Student: The target is the RNA polymerase sigma-70 region 3 domain-containing protein from Labilithrix.

Target sequence: MRKELEAIVTALLEASEASGEVSLDAIGEAVGARAVSQDDVDSILHALEAKGRRIQAPEGGGGEKRLAQVIATARTLGAELGRKPSVAEIAARSGLTAEEVRHALALVQIMQR

Starting minibinder: SEEEKRELIIALIHHLRIAFLYVFVILRKFKGVSPEVKREFRELAERFFEVVRRFEEEGDLDVIEALIELGEELRELFKEAKEEYKEARRRRRR

Backbone model:
């Protein structure tokens, strides 16, 4: 595992010391826009698990449920406001962070074109 | 502008990475998934890696269409994996 990925694992371990859990969002943020292979991804997950961390995917279908929640909230706010709601407004209403809302909306854009 | 284009590409890469992570974790947990679905996922993941490498290492800004295509293909693969998961669960018992 290259040094760059070791630093990512170290940072994730430090951030998850209290909880014992590492989210997929945290892994994705730490990796960012770097070119990492599937073998690199597998190595990161194994290294986290070797230190006792649990990899937490969102329960009950994860990304799809987050997407559905964001869409439903955006529709409700849009109807109430008479305009397109912002990321911050959706976040405040849905209980998701602004980053989670941005992730879900980008996935919709990718899936719809 | 080129800077706006780069920001969009970075955001697309970020969201695709999370989607690929999600599907990978599902496939790790689901022991009954066919070797074909696992092979297809690995092929998509390698294409994703190469597209990101072109952007990051070669400065290729002509990757948006490839990223969109990967997202569409990953979505279809995820549908296949979900159907295999449901079928395997039924067979095992209810």
């Amino acid at each position: 595992m290259r040094k760059e990925l070791e630093a990512i694992v170290t940072a994730l371990l430090e951030a998850s010391e209290a909880s014992g859990e590492v989210s997929l969002d945290a892994i994705g943020e730490a990796v960012g826009a770097r070119a990492v292979s599937q073998d690199d991804v597998d190595s990161i997950l194994h290294a986290l698990e070797a230190k006792g961390r649990r990899i937490q995917a969102p329960e009950g279908g994860g990304g799809e449920k987050r997407l559905a929640q964001v869409i439903a909230t955006a529709r409700t706010l849009g109807a109430e406001l008479g305009r397109k709601p912002s990321v911050a407004e959706i976040a405040a209403r849905s209980g998701l962070t602004a980053e989670e809302v941005r992730h879900a909306l980008a996935l919709v854009q990718i899936m719809q074109r | 502008s080129e800077e706006e284009k780069r920001e969009l590409i970075i955001a697309l890469i970020h969201h695709l990475r999370i989607a690929f992570l999600y599907v990978f974790v599902i496939l790790r947990k689901f022991k009954g998934v066919s070797p074909e679905v696992k092979r297809e996922f690995r092929e998509l993941a390698e294409r994703f890696f190469e597209v990101v490498r072109r952007f990051e290492e070669e400065g290729d800004l002509d990757v948006i269409e490839a990223l969109i295509e990967l997202g569409e293909e990953l979505r279809e693969l995820f549908k296949e994996a979900k159907e295999e998961y449901k079928e395997a669960r039924r067979r095992r018992r209810r």

Tutor: All the structures and binding effects we discuss come from a prediction model, and none is a laboratory measurement.

Student: The first trial is F78V. In the binder's third helix, F78 rests against target E64. What happens?

Tutor: The design is far less likely to bind, by the model. V78 finds no steady contact, the binder shifts, and its H15 loses both packing and a hydrogen bond with target H103. Valine is probably too short to support the starting pose. The starting design remains the parent, on which the next substitutions are made.

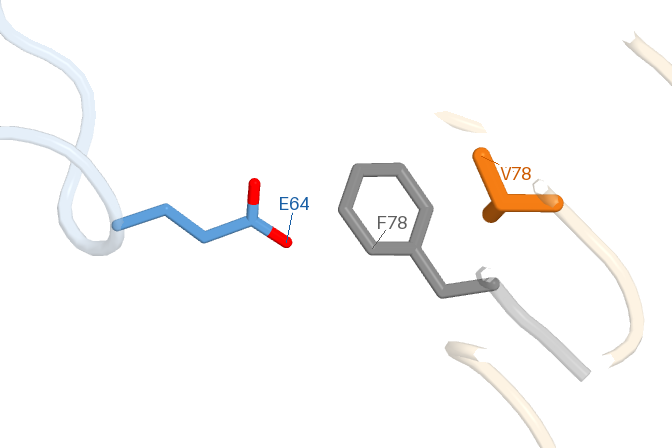
F78V near target E64, with the old side chain gray, the new one orange and target residues blue. Throughout, dashed lines are the polar contacts of just the one model drawn; only those that persist from model to model count as bonds in the text.

Student: What about Y22K/F24K, in the first helix? Y22 lies against target L24, A57, P58, G61 and G62, with a hydrogen bond to the G61 backbone. F24 touches target V41, D42 and L45.

Tutor: This pair is predicted to bind more tightly and becomes the parent. In a shifted pose, K22 packs against target L24 and P58 and hydrogen-bonds to the G60 backbone. K24 touches target V41, hydrogen-bonds to Q38 and forms a salt bridge with D42. Lysine offers a greasy stem and a charged tip, which plausibly suits this mixed surface, though neither substitution can be credited alone.

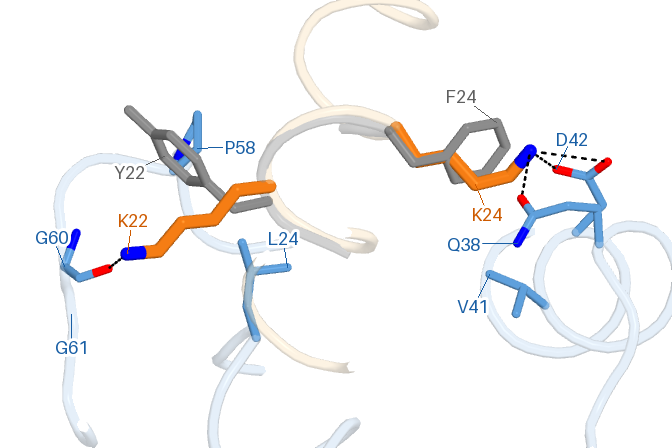
Y22K/F24K with target L24, Q38, V41, D42, P58, G60 and G61, the old binder overlaid on the new pose.

Student: R17, also in the first helix, touches target V31 and hydrogen-bonds to the backbone of target G32 and R34. How does R17N fare?

Tutor: It is predicted to be harmless, without improving on the parent. N17 gives up V31 but keeps both backbone hydrogen bonds, which suggests that these matter more here than arginine's charge.

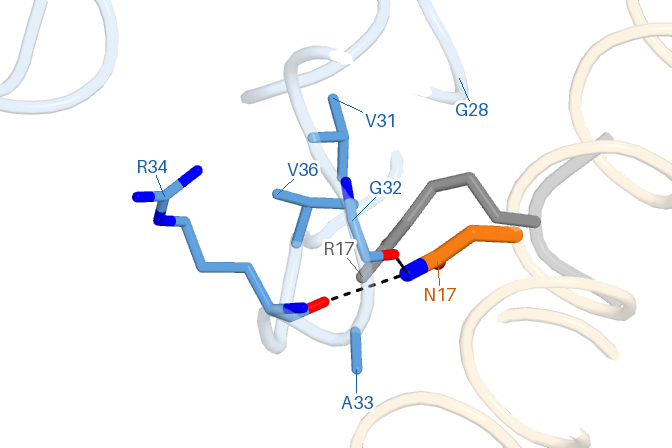
R17N with target G28, V31, G32, A33, R34 and V36.

Student: And I13N, one helical turn away, where isoleucine sits against target A33?

Tutor: That design is predicted to bind more weakly, so the substitution is dropped. N13 only grazes A33. A polar amide is probably a poor cover for alanine's methyl group.

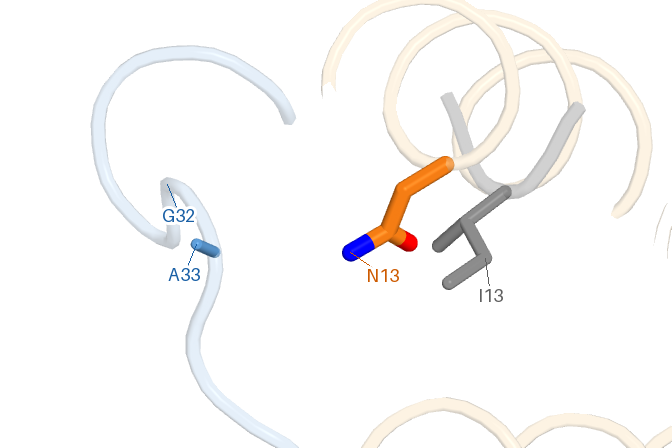
I13N beside target G32 and A33.

Student: Next comes I10T/V25Q, both in the first helix. I10 just brushes target H103, while V25 contacts target L24 and P58.

Tutor: By the model, it is about as likely to bind as the parent, which stays. T10 brushes target A33. Q25 keeps target P58, trades L24 for I55 and hydrogen-bonds to the Q56 backbone. Binder E65 also gains a salt bridge with target R113, so new contacts evidently need not add up to a gain.

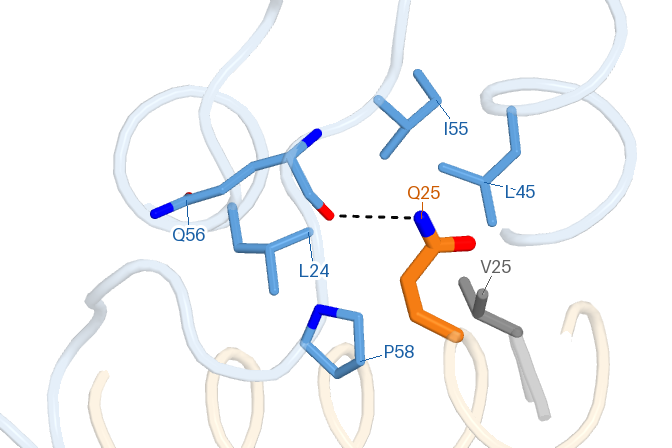
V25Q with target L24, L45, I55, Q56 and P58.

Student: In the second helix, F49 covers the target's A35, V36 and S37 loop, and R53 skims A35. What does F49A/R53I do?

Tutor: Binding is predicted to be much weaker, and the pair is discarded. I53 settles against A35, but A49 hardly reaches the loop, and binder E56 no longer packs against target R34. Losing the broad ring is the likely cause, although I53 could share the blame.

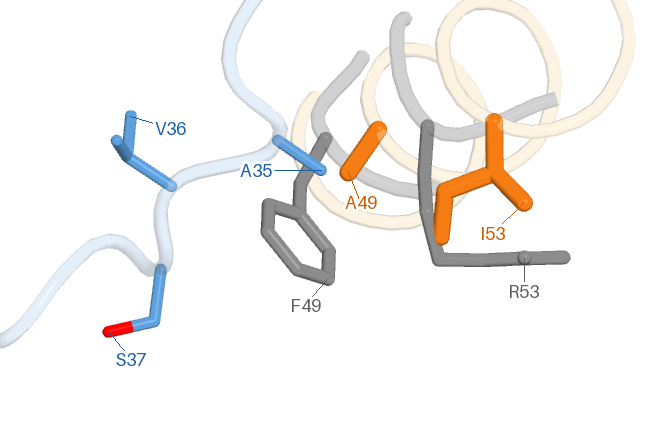
F49A/R53I against target A35, V36 and S37.

Student: What about R17S? The parent still has arginine there, touching target V31 and bonding to the G32 and R34 backbone.

Tutor: Serine is predicted to be very harmful, so arginine stays. S17 makes neither hydrogen bond and scarcely meets G32. Binder I18 and E56 also lose their packing with target D25 and R34, respectively. Since asparagine is tolerated, the position seems to need a polar group that reaches the loop backbone, and serine falls short.

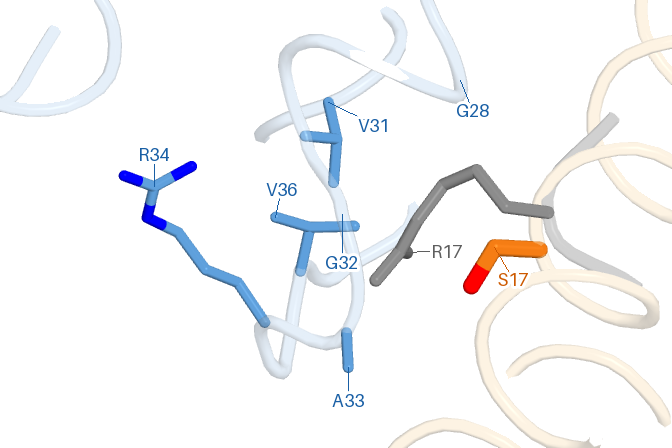
R17S with target G28, V31, G32, A33, R34 and V36.

Student: A45, in the second helix, sits against target Q38. How about A45N?

Tutor: The model makes it less likely to bind, and the parent is unchanged. N45 still touches Q38, but binder K24 loses its hydrogen bond to that residue. The larger side chain may disturb how Q38 sits between the binder's helices.

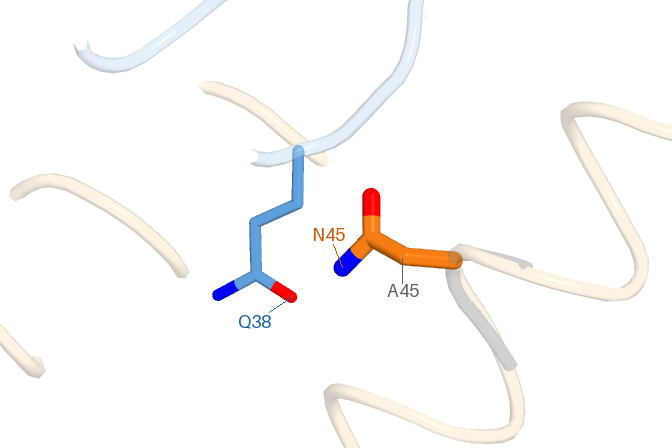
A45N beside target Q38, the old binder overlaid on the new pose.

Student: Then H15Y/F49H. H15, in the first helix, is lightly in touch with target E64 and M111, and F49 covers target A35 through S37.

Tutor: Predicted binding is essentially level, so the parent stands. Y15 packs against target G63 and L107, and H49 retains all three loop contacts. A flat ring may be enough at 49 even when it is polar, though the two substitutions could offset each other.

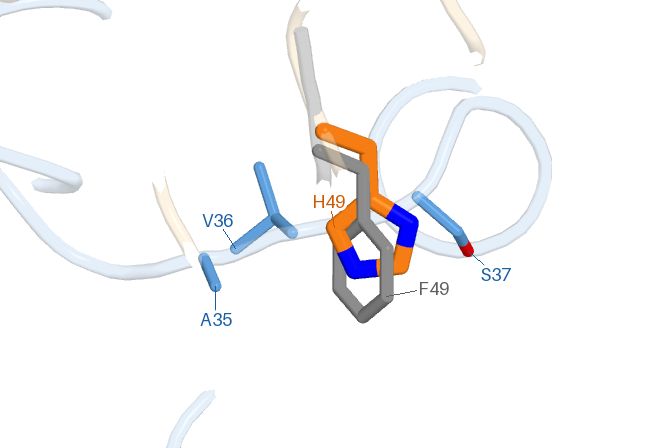
F49H against target A35, V36 and S37.

Student: What of L8F/A45V? L8, early in the first helix, contacts target A106 and I110, and A45 meets target Q38.

Tutor: This design is much less likely to bind, by the model, and is set aside. F8 keeps only A106. V45 still meets Q38, but binder K24 loses its hydrogen bond to Q38 and its packing with target V41, and binder F41 also parts from Q38. The echo of A45N suggests crowding at 45, although F8 may contribute.

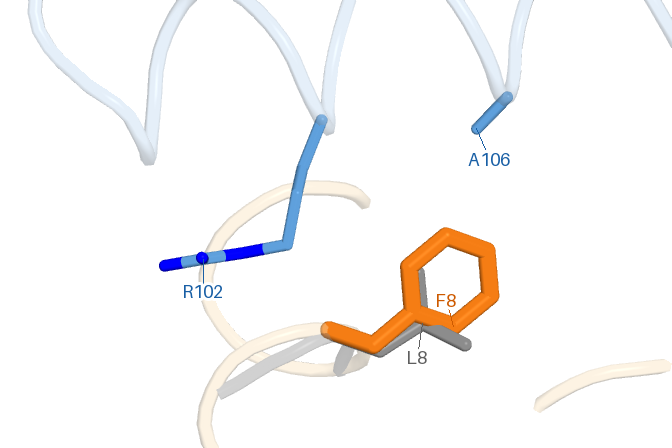
L8F near target R102 and A106, the old binder overlaid on the new pose.

Student: H14, in the first helix, has no steady target contact in this parent. What does H14K bring?

Tutor: It is predicted to be helpful, and this design becomes the parent. K14 packs against target E29 and G32 and forms a salt bridge with E29, while binder R17 picks up target G28. Lysine is longer than histidine and more reliably positive, which probably lets it engage the glutamate.

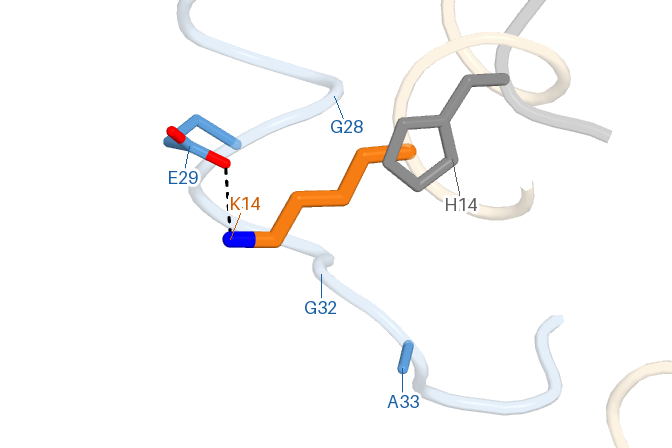
H14K with target G28, E29, G32 and A33.

Student: How does F49Y do, where phenylalanine still lies over target A35, V36 and S37?

Tutor: It is predicted to bind about as tightly, so F49 is kept. Y49 covers the same residues, while binder A11 loses touch with target H103. As with histidine, a ring seems to serve, and the hydroxyl adds nothing evident.

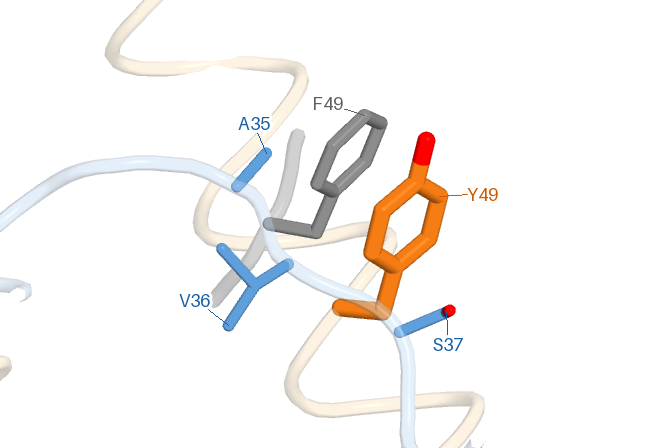
F49Y against target A35, V36 and S37.

Student: E83, in the third helix, makes no lasting contact with the target. What about E83R?

Tutor: The charge reversal is predicted to be harmless, and the parent stays. R83 finds no partner either, so the position probably lies too far from the target to matter.

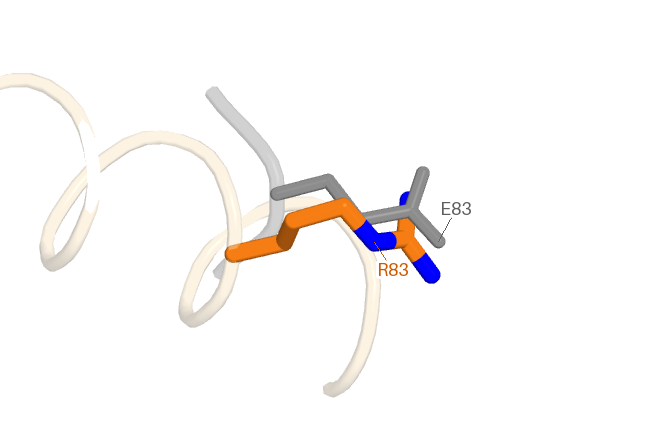
E83R, the old binder overlaid on the new pose, with no target residue close enough to draw.

Student: And A19R/F78A? Neither A19 in the first helix nor F78 in the third has a steady target contact now.

Tutor: The likelihood of binding hardly moves, by the model, and the pair is not kept. R19 grazes target E64 and M111, A78 has no steady contact, and binder I26 loses target P58.

Student: Why would position 78 tolerate alanine when it doesn't tolerate valine?

Tutor: The parents differ. F78 touches target E64 in the starting design but no longer does in this one, so its ring has probably become dispensable, though compensation by R19 is possible.

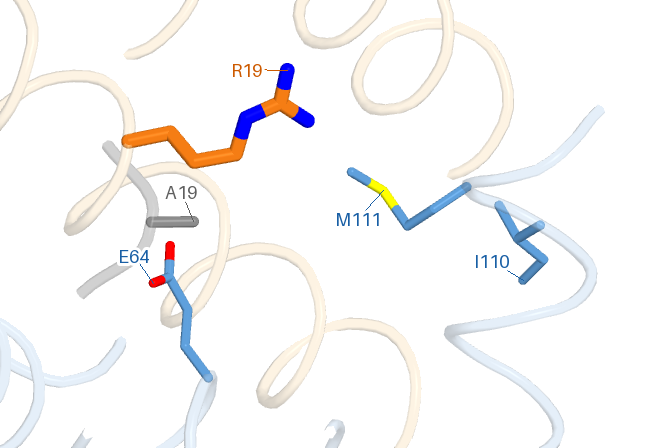
A19R near target E64, I110 and M111.

Student: What about L8Q? In this parent, L8 has no steady contact either.

Tutor: It is predicted to be neutral, and leucine stays. Q8 packs against target I110, while binder K24 slips off target V41. Position 8 appears to be peripheral in this design.

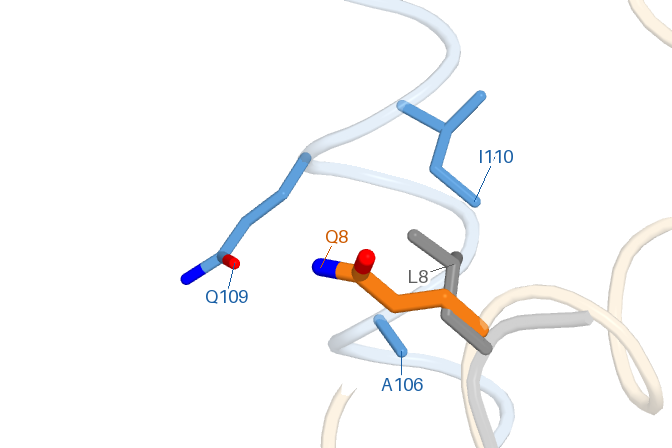
L8Q near target A106, Q109 and I110, the old binder overlaid on the new pose.

Student: K82, in the third helix, forms a salt bridge with target E64 in the starting design but has no steady contact in the parent. What does K82Q do?

Tutor: Predicted binding is much the same, so the parent is retained. Q82 has no steady contact either, and with the salt bridge already gone, removing the charge presumably costs little.

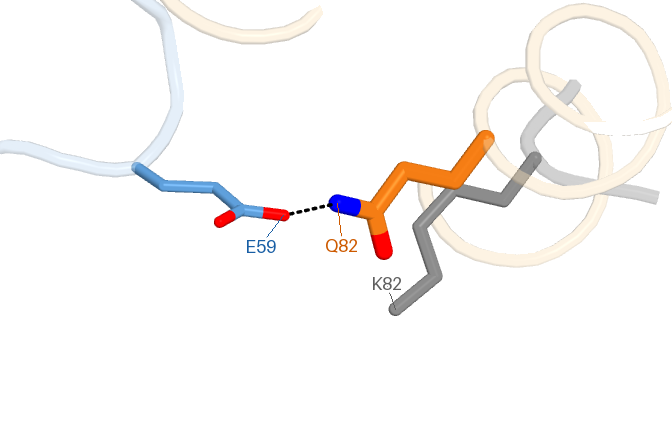
K82Q near target E59, the old binder overlaid on the new pose.

Student: Which design is best overall?

Tutor: The one carrying H14K/Y22K/F24K. It is predicted to bind more tightly than the starting design, and the model is confident in its interface.

Final sequence: SEEEKRELIIALIKHLRIAFLKVKVILRKFKGVSPEVKREFRELAERFFEVVRRFEEEGDLDVIEALIELGEELRELFKEAKEEYKEARRRRRR

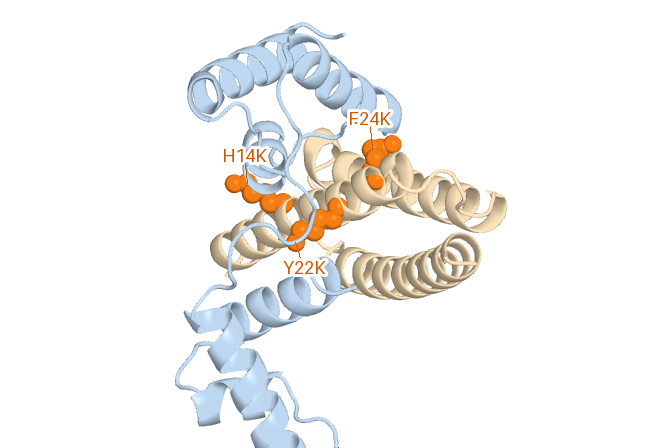
The final complex, with the target pale blue, the binder pale orange and the side chains that differ from the start as orange spheres.

Student: So what does this target want from a binder?

Tutor: The predictions favor an interface carried by the binder's first two helices, with positive side chains facing the target's acidic residues. Binder K14 pairs with target E29, K24 with D42, and R28 with E49. Only K14 has a trial to itself: K24 arrives with K22, which lies against target L24 and P58, and R28 is never varied.

Along the target loop from G32 to S37, they favor a hydrophobic side chain at binder position 13, a hydrogen-bond donor with enough reach at 17, such as arginine or asparagine, and a ring at 49. Position 45 does best as a small alanine, apparently leaving room for target Q38 to bond with binder K24.

They argue against asparagine at 13, serine at 17, extra bulk at 45 and probably alanine at 49. The third-helix positions tried offer little in the final pose, but F78 matters in the starting one, so check what a residue touches in the current parent before replacing it.